A protein surface that mixes nonpolar side chains with charged ones sets a binder two tasks at once: it must cover the oily patches without stranding the charges away from water. The largely helical site considered here, on a MarR family DNA-binding transcriptional regulator from Pseudomonadota, posed that problem to a 65-residue minibinder. All the structures and binding outcomes that follow were computed, not measured.

Target sequence: MLSKYEALLGQTVHYPAISPDRIRLIIELVNVVGRLTQQCTANLAQFQLPEGQFITLLLLRHFGQLKPSELADKAGLTRSGITTVLDGLEDRDLIRRHHQQDDRRSWHIEITAAGNAVLDELLPGHLEWLSRLTAKFDEVDAQNLQVLLIKLSAD

Starting binder sequence: SEERKELEEELEIAIDYYKHFARQYNRLKESGDDSEENEMLIEILKKLRFLAFIAITILVVKLHQ

Predicted starting complex, target first:
């Protein structure tokens, strides 16, 4: 139980229209997220790569070549943040830098074969984890959860 | 090709969520606020960013299989 979250929400929300059961529901969603995060941490740890480096490799795998500014924007990082991430990846030969013939200030970043191999080693653990997680739901459970998640996200 | 188009749209949404949570996480980390409320918000944002990361991982795998 995430009792510190429950205590904080209880102290900051004093509205007659808000049911304690609704506050508890939100706290339980946060709890579930925390447990899922813990279950997946082992895969990241075995690669010894920060999350920022993994997200950058994924973006490059999907989009191909990207400028550092595009990576920073997509990853929600500052200019200095993406520079640190790219330096770490280049030190391990997981990316390479390429520039346009006529624009020496414009660098494009692409993933290397070694970078793709890191992602390929990560994926079986994630897919196995997802399979175990979803095996708990029968078809009716999954449909009901999907309907409730859509309702939760709707404006 | 309709399925691929839907997966690419889901990937863009997941990337937008990742970007949003990462920016808010960084803003709160840089605020200097040591309150328990701020630490709780930081932890929530970190977890939501991680879920977006997992979604991006799965979607990129599907699109490149």
């Amino acid at each position: 139980m995430l009792s510190k979250y429950e205590a904080l929400l209880g102290q900051t929300v004093h509205y007659p229209a808000i049911s304690p059961d609704r506050i508890r529901l939100i706290i339980e969603l946060v709890n579930v997220v925390g447990r899922l995060t813990q279950q997946c941490t082992a895969n990241l740890a075995q690669f010894q790569l920060p999350e920022g480096q993994f997200i950058t490799l994924l973006l490059l795998r999907h989009f191909g070549q990207l400028k550092p500014s595009e990576l920073a924007d997509k990853a929600g990082l500052t200019r200095s943040g993406i520079t640190t991430v790219l330096d770490g990846l280049e030190d391990r030969d997981l990316i390479r830098r390429h520039h346009q013939q006529d624009d020496r200030r414009s660098w494009h970043i692409e993933i290397t074969a070694a970078g793709n191999a890191v992602l390929d080693e990560l994926l079986p653990g994630h897919l196995e984890w997802l399979s175990r997680l979803t095996a708990k739901f029968d078809e009716v459970d999954a449909q009901n959860l999907q309907v409730l998640l859509i309702k939760l996200s709707a404006d | 090709s309709e399925e691929r188009k839907e997966l690419e749209e889901e990937l863009e949404i997941a990337i937008d969520y990742y970007k949003h949570f990462a920016r808010q996480y960084n803003r709160l980390k840089e605020s200097g606020d040591d309150s328990e409320e701020n630490e709780m918000l930081i932890e929530i944002l970190k977890k939501l960013r991680f879920l977006a990361f997992i979604a991006i991982t799965i979607l990129v795998v599907k699109l490149h299989q």

The binder presented two helices. Helix 1 lay against target H62, F63 and the stretch from D73 to G76, while helix 2 ran past target Y5, V33, C40, F54 and L130. Each round made one or more substitutions in the running best, initially this starting binder.

Round 1 assessed L11N/E12L/M40Y/V60Q, whose predicted binding was weaker than that of the running best. On helix 1, N11 hydrogen-bonded to target H62 and L12 leaned on target F63. On helix 2, Y40 lost target Y5, and Q60 bonded to the backbone of target L58 but let go of target R61 and H62. Binder H64 also lost target H62, so the new bonds may not have repaid the lost packing.

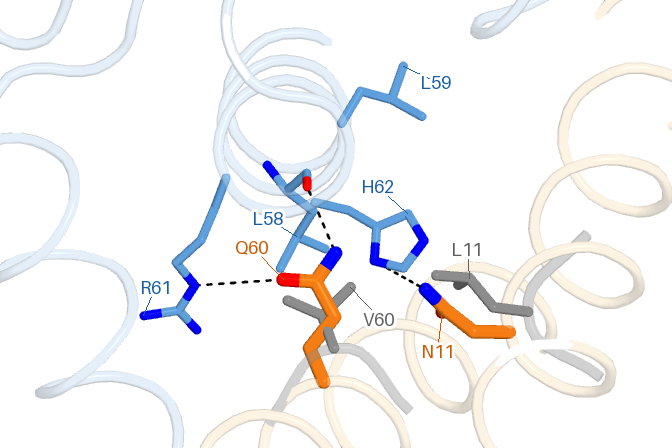
V60Q and L11N near target L58, R61 and H62, with old side chains gray, new ones orange and target residues blue. These views use one predicted model apiece and draw its polar contacts as dashes; a bond that most other predictions lack is treated as absent in the text.

In round 2, the K19L/T57Q/V60T/L63T variant, modelled with the target, seemed a far weaker binder. It could not be placed reliably, leaving its contacts unknown. Leucine could not preserve the salt bridge from binder K19 to target D73, and helix 2 had become more polar, but these effects could not be separated.

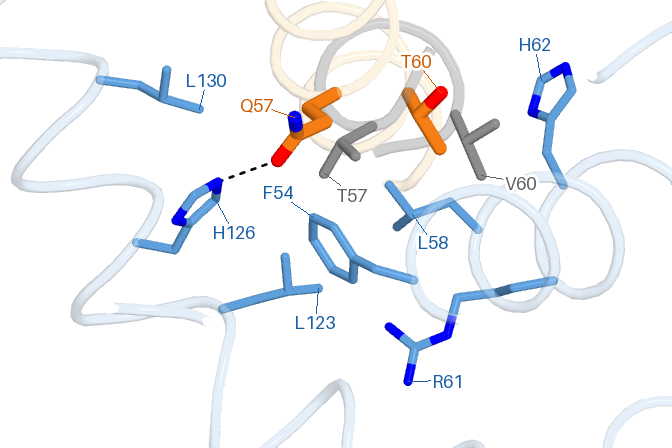
T57Q and V60T with target F54, L58, R61, H62 and H126.

In round 3, I15E on helix 1 was predicted to disfavor binding strongly, and no dependable complex emerged. Binder I15 had nestled against target L59, F63 and K74. Burying a carboxylate beside leucine and phenylalanine probably cost more than the nearby lysine could return.

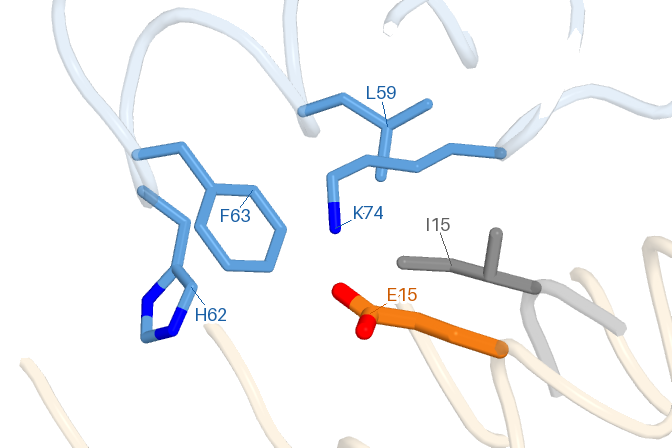
I15E beside target L59, H62, F63 and K74.

The E12K/I15L/R49Q/L51Y variant of round 4 showed greatly reduced predicted binding, with an uncertain placement. It reshaped binder position 15, removed the charge that paired binder R49 with target E51, and put a bulky ring where binder L51 had met target V33. Leucine may have fitted position 15 poorly despite being nonpolar, though it was not tested alone.

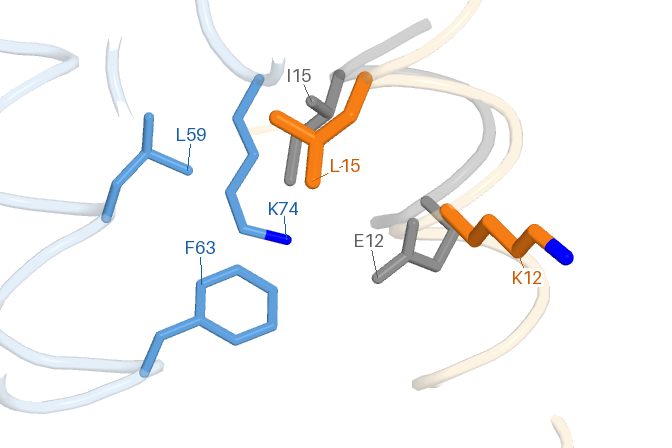
I15L and E12K with target L59, F63 and K74.

Round 5 examined Y18R/E43Y/F50Q/V60Q, and its computed binding fell below that of the running best. R18 replaced tyrosine's hydrogen bond to target E51 with a salt bridge, and Y43 reached target V30. Q50 hydrogen-bonded to target T37 but abandoned target C40 and L44, while Q60 again withdrew from target R61 and H62. Polar bonds seemed a poor exchange for nonpolar coverage.

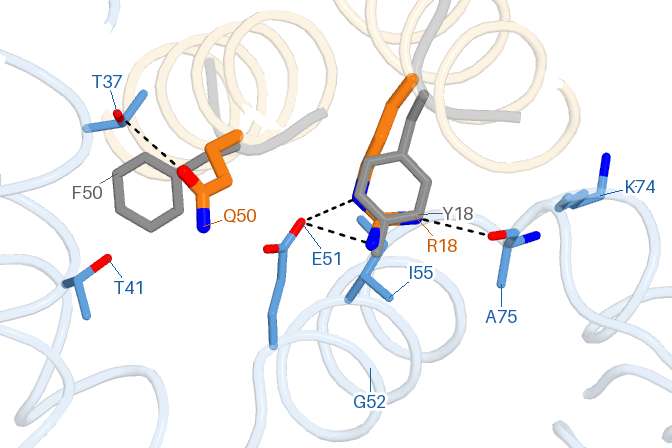
Y18R and F50Q near target T37, E51, I55 and A75.

Modelled in round 6, Y18F/E43R/R49L/I58L appeared to bind far more weakly. F18 still lay against target I55 and A75 but had no hydroxyl for target E51, and L49 gave up the salt bridge to that same glutamate. R43 brought positive charge close to target K4, while binder L58 kept contact with target L130. An unpartnered carboxylate and charge repulsion were both plausible causes.

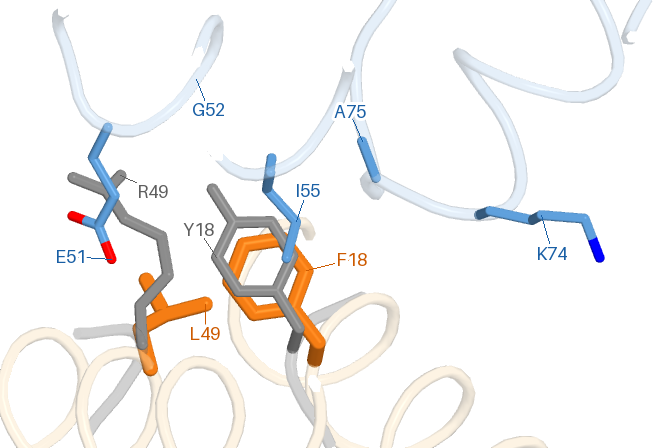
Y18F and R49L around target E51, I55 and A75.

In round 7, L11S/I15K/R23H/N26K along helix 1 worked heavily against predicted binding, and the model settled on no trustworthy arrangement. The substitutions shortened the side chain facing target H62 and removed the arginine paired with target D73. They also put a charge at binder position 15 again, now positive and near target K74, which may have contributed.

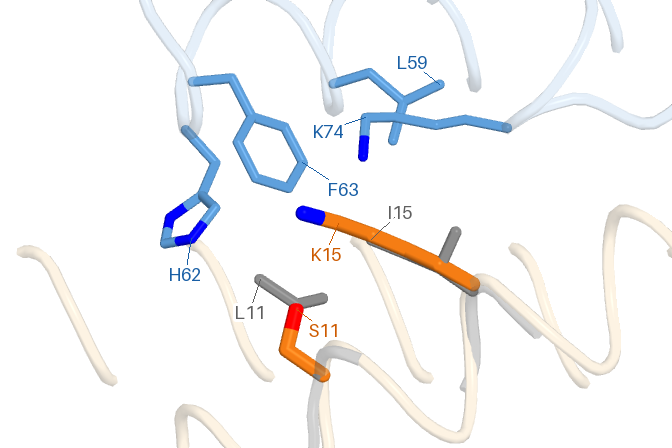
I15K and L11S, laid onto the earlier design's pose, with target L59, H62, F63 and K74.

The H64F variant of round 8 showed reduced binding in the prediction. Near the end of helix 2, histidine had both touched and hydrogen-bonded to target H62. Phenylalanine, unable to form that bond, rested on target R61 instead, and binder I15 lost target K74. The missing polar contact was a likely cause in this background.

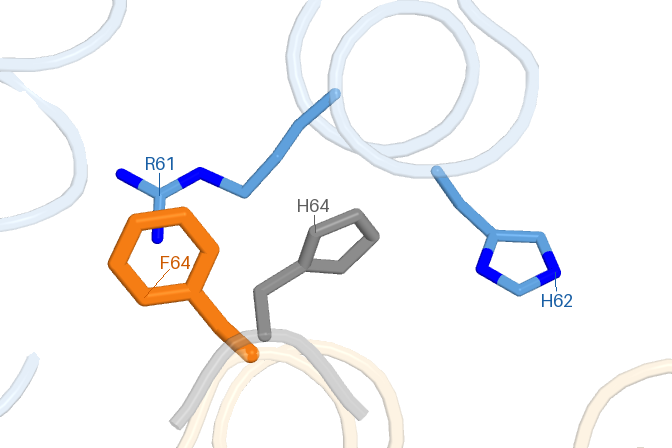
H64F beside target R61 and H62.

Round 9 turned to F53L, for which predicted binding was stronger than that of the running best. In the middle of helix 2, leucine kept the ring's contacts with target E51, F54 and I55 but no longer reached target L44 or L58. Binder L63 gained target H62, while several contacts elsewhere lapsed. The contacts alone did not explain the gain, although a smaller side chain may have let the helix seat more comfortably. F53L was carried forward.

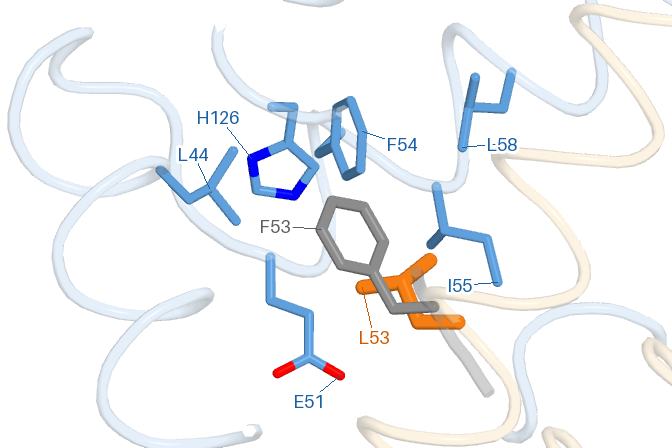
F53L among target L44, E51, F54, I55 and L58.

In round 10, the modelled E36A/F50Y/L51E/L63D variant looked a much weaker binder. Position 36 stayed clear of the target, Y50 retained the old ring's contacts and added target L44, and D63 hydrogen-bonded to target H62. The new glutamate at binder position 51 only grazed target V33 and T37. No lost contact accounted for the decline, but carboxylates replacing leucines may have been costly to shield from water.

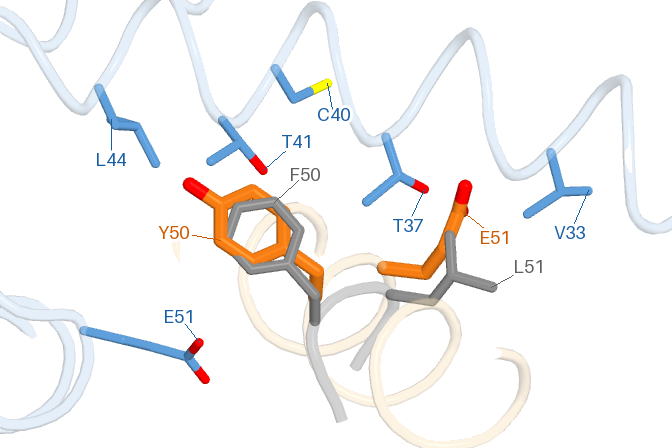
F50Y and L51E with target V33, T37, C40, L44 and E51.

In round 11, G32D had a roughly neutral influence on predicted binding. Neither glycine nor aspartate in this binder loop engaged the target consistently, so the added charge presumably stayed in solvent. The substitution was not kept.

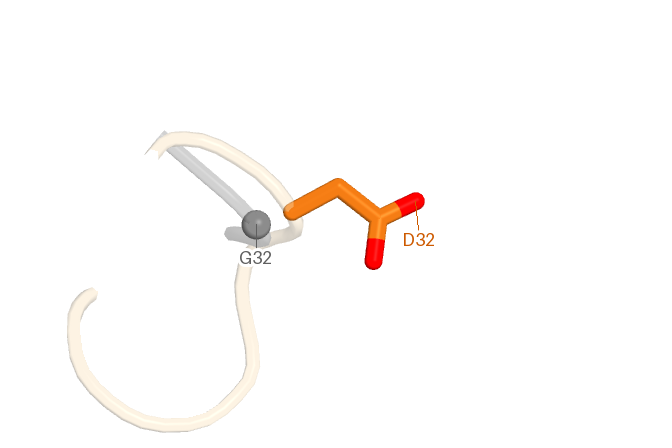
G32D, with no target residue close enough to be drawn.

The Y18E/K47N/F50H/I56S variant of round 12 showed sharply reduced computed binding and could not be positioned with confidence. E18 offered like charge where tyrosine had bonded to target E51, and H50 put a polar ring where phenylalanine had covered target T37 and C40. Either might have hurt, as might the shorter side chains at binder positions 47 and 56.

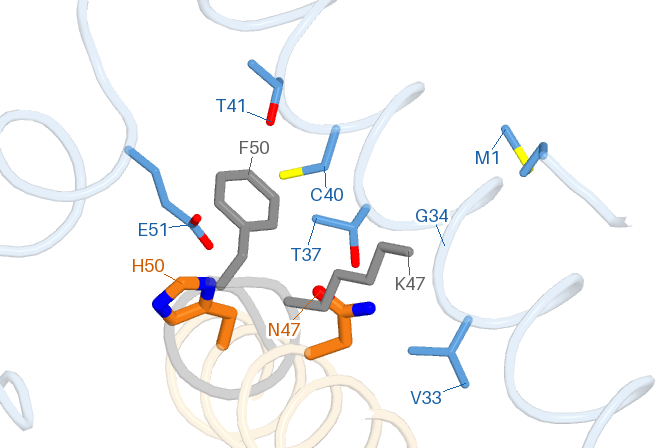
K47N and F50H near target V33, G34, T37, C40 and E51.

Round 13 assessed L11H/A22K/K47Y/F50Y, which was expected to bind less well than the running best. H11 added target F63, Y47 spread from target G34 onto V30, V33 and T37, and both K22 and Y50 formed polar bonds with target E51. Meanwhile, binder L53 lost target E51 and binder V60 lost target H62. The larger side chains may have disturbed the existing fit, but the contacts gave no clear answer.

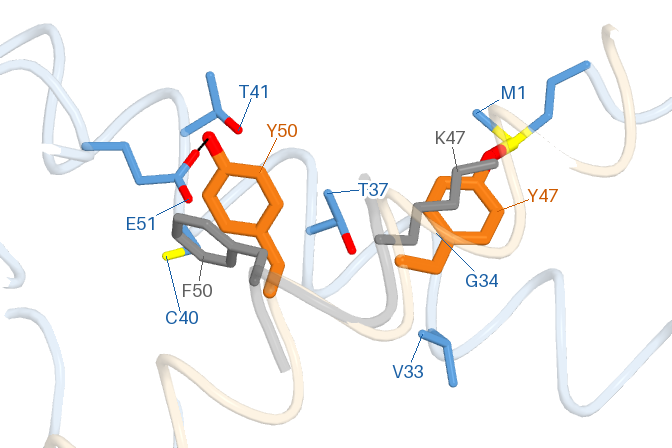
K47Y and F50Y with target V33, G34, T37, C40 and E51.

Modelled in round 14, E9K/K47M/R49M/K62A seemed a stronger binder. M47 extended the lysine's contact with target G34 to target V30 and V33, a nonpolar patch suited to a flexible, uncharged chain. Binder F50 gained target L36 and W129, while positions 9 and 62 made no lasting contact. M49 surrendered the salt bridge to target E51, which was therefore dispensable here, with binder Y18 still bonded to that glutamate. No substitution could be credited alone, and all four were carried forward.

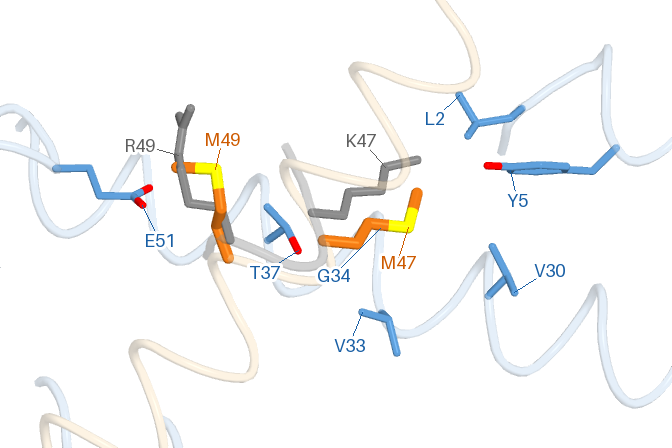
K47M and R49M with target V30, V33, G34 and E51.

In round 15, H64Y made little difference to predicted binding and was not kept. By then binder H64 rested against target R61 rather than H62, and tyrosine did likewise. Unlike in round 8, there was no hydrogen bond to lose, which may explain why a larger ring was tolerated.

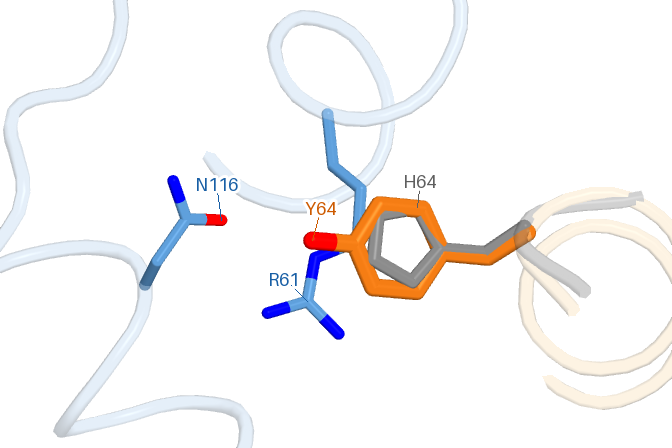
H64Y near target R61 and N116.

The M40I/T57S/I58L/V61T variant of round 16 showed weaker modelled binding. Binder I40 held target Y5, while binder S57 and L58 made contact with target L58 and L127, respectively. However, T61 lost target L123, and binder F50 lost target W129. Replacing a valine methyl with a hydroxyl beside target leucines may have contributed.

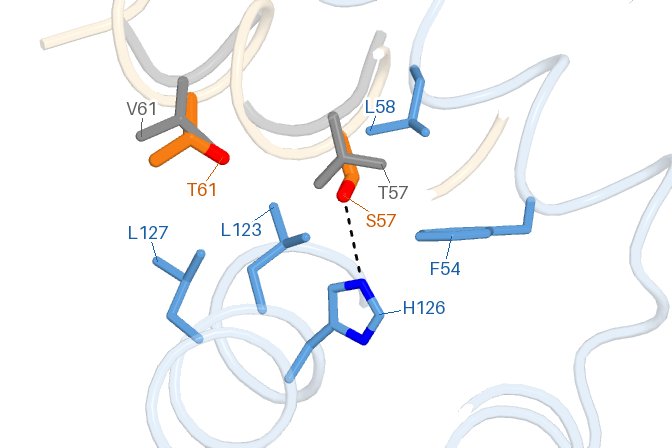
T57S and V61T with target F54, L58, L123, H126 and L127.

Round 17 examined Y18A, whose predicted binding was far weaker than that of the running best, with no credible bound arrangement. Alanine removed both the ring that covered target I55 and A75 and the hydroxyl that bonded to target E51. This isolated change suggested that tyrosine anchored helix 1, consistent with the declines whenever arginine, phenylalanine or glutamate had taken its place.

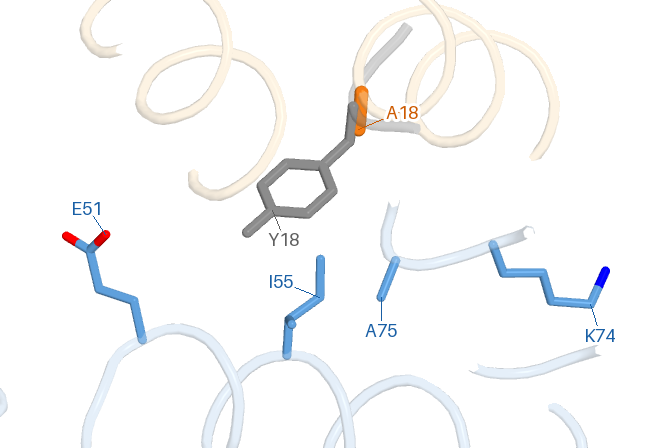
Y18A with target E51, I55, K74 and A75.

In round 18, K19H/A22N/I54Y/T57Y appeared, once modelled, to be a far weaker binder. Y54 hydrogen-bonded to target N43 and H126, and Y57 lay against target F47, F54 and L58. H19 and N22 bonded to the target backbone between D73 and G76, but the salt bridges from binder positions 19 and 23 to target D73 both disappeared. Those losses, or crowding by the new rings, may have outweighed the added contacts.

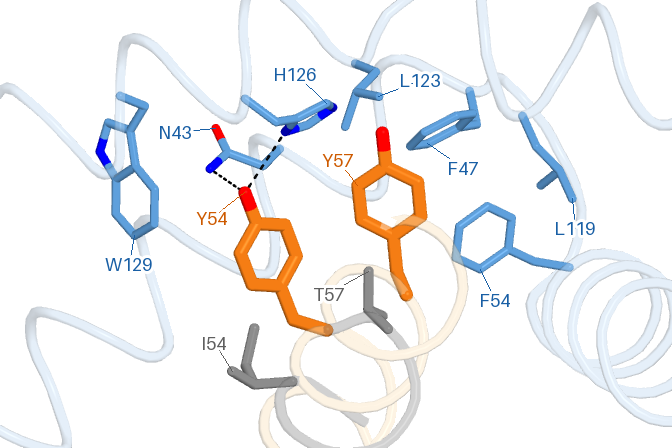
I54Y and T57Y among target N43, F47, F54, H126 and W129.

The best design overall was the one from round 14, carrying E9K/K47M/R49M/F53L/K62A. It was predicted to bind far better than the starting binder, through a confidently modelled interface.

Final binder sequence: SEERKELEKELEIAIDYYKHFARQYNRLKESGDDSEENEMLIEILKMLMFLALIAITILVVALHQ

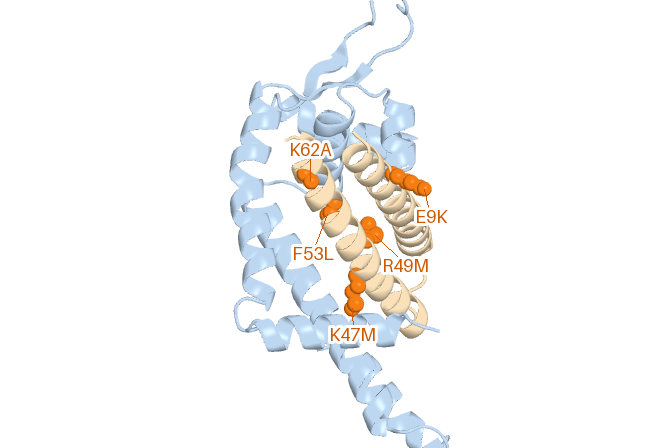
The final complex, with the target pale blue, the binder pale orange and side chains that differ from the start as orange spheres.

On helix 1 of the binder, the predictions favored isoleucine at position 15, against target L59 and F63, and tyrosine at position 18, covering target I55 and A75 while bonding to target E51. Single substitutions supported both anchors. Positive side chains at binder positions 19 and 23, paired with target D73, also appeared worth keeping, on less direct evidence.

On helix 2, they favored a mostly nonpolar face, most clearly leucine over phenylalanine at position 53. Combined substitutions pointed to methionine at 47 for target V30 and V33, phenylalanine at 50 for target C40 and W129, and valines at 60 and 61 for target L58 and L123. Position 49 did not require a charge. The changes to avoid were charge at position 15, loss of the tyrosine at 18 and, more tentatively, polar or bulkier replacements along the nonpolar face, even when they brought new hydrogen bonds.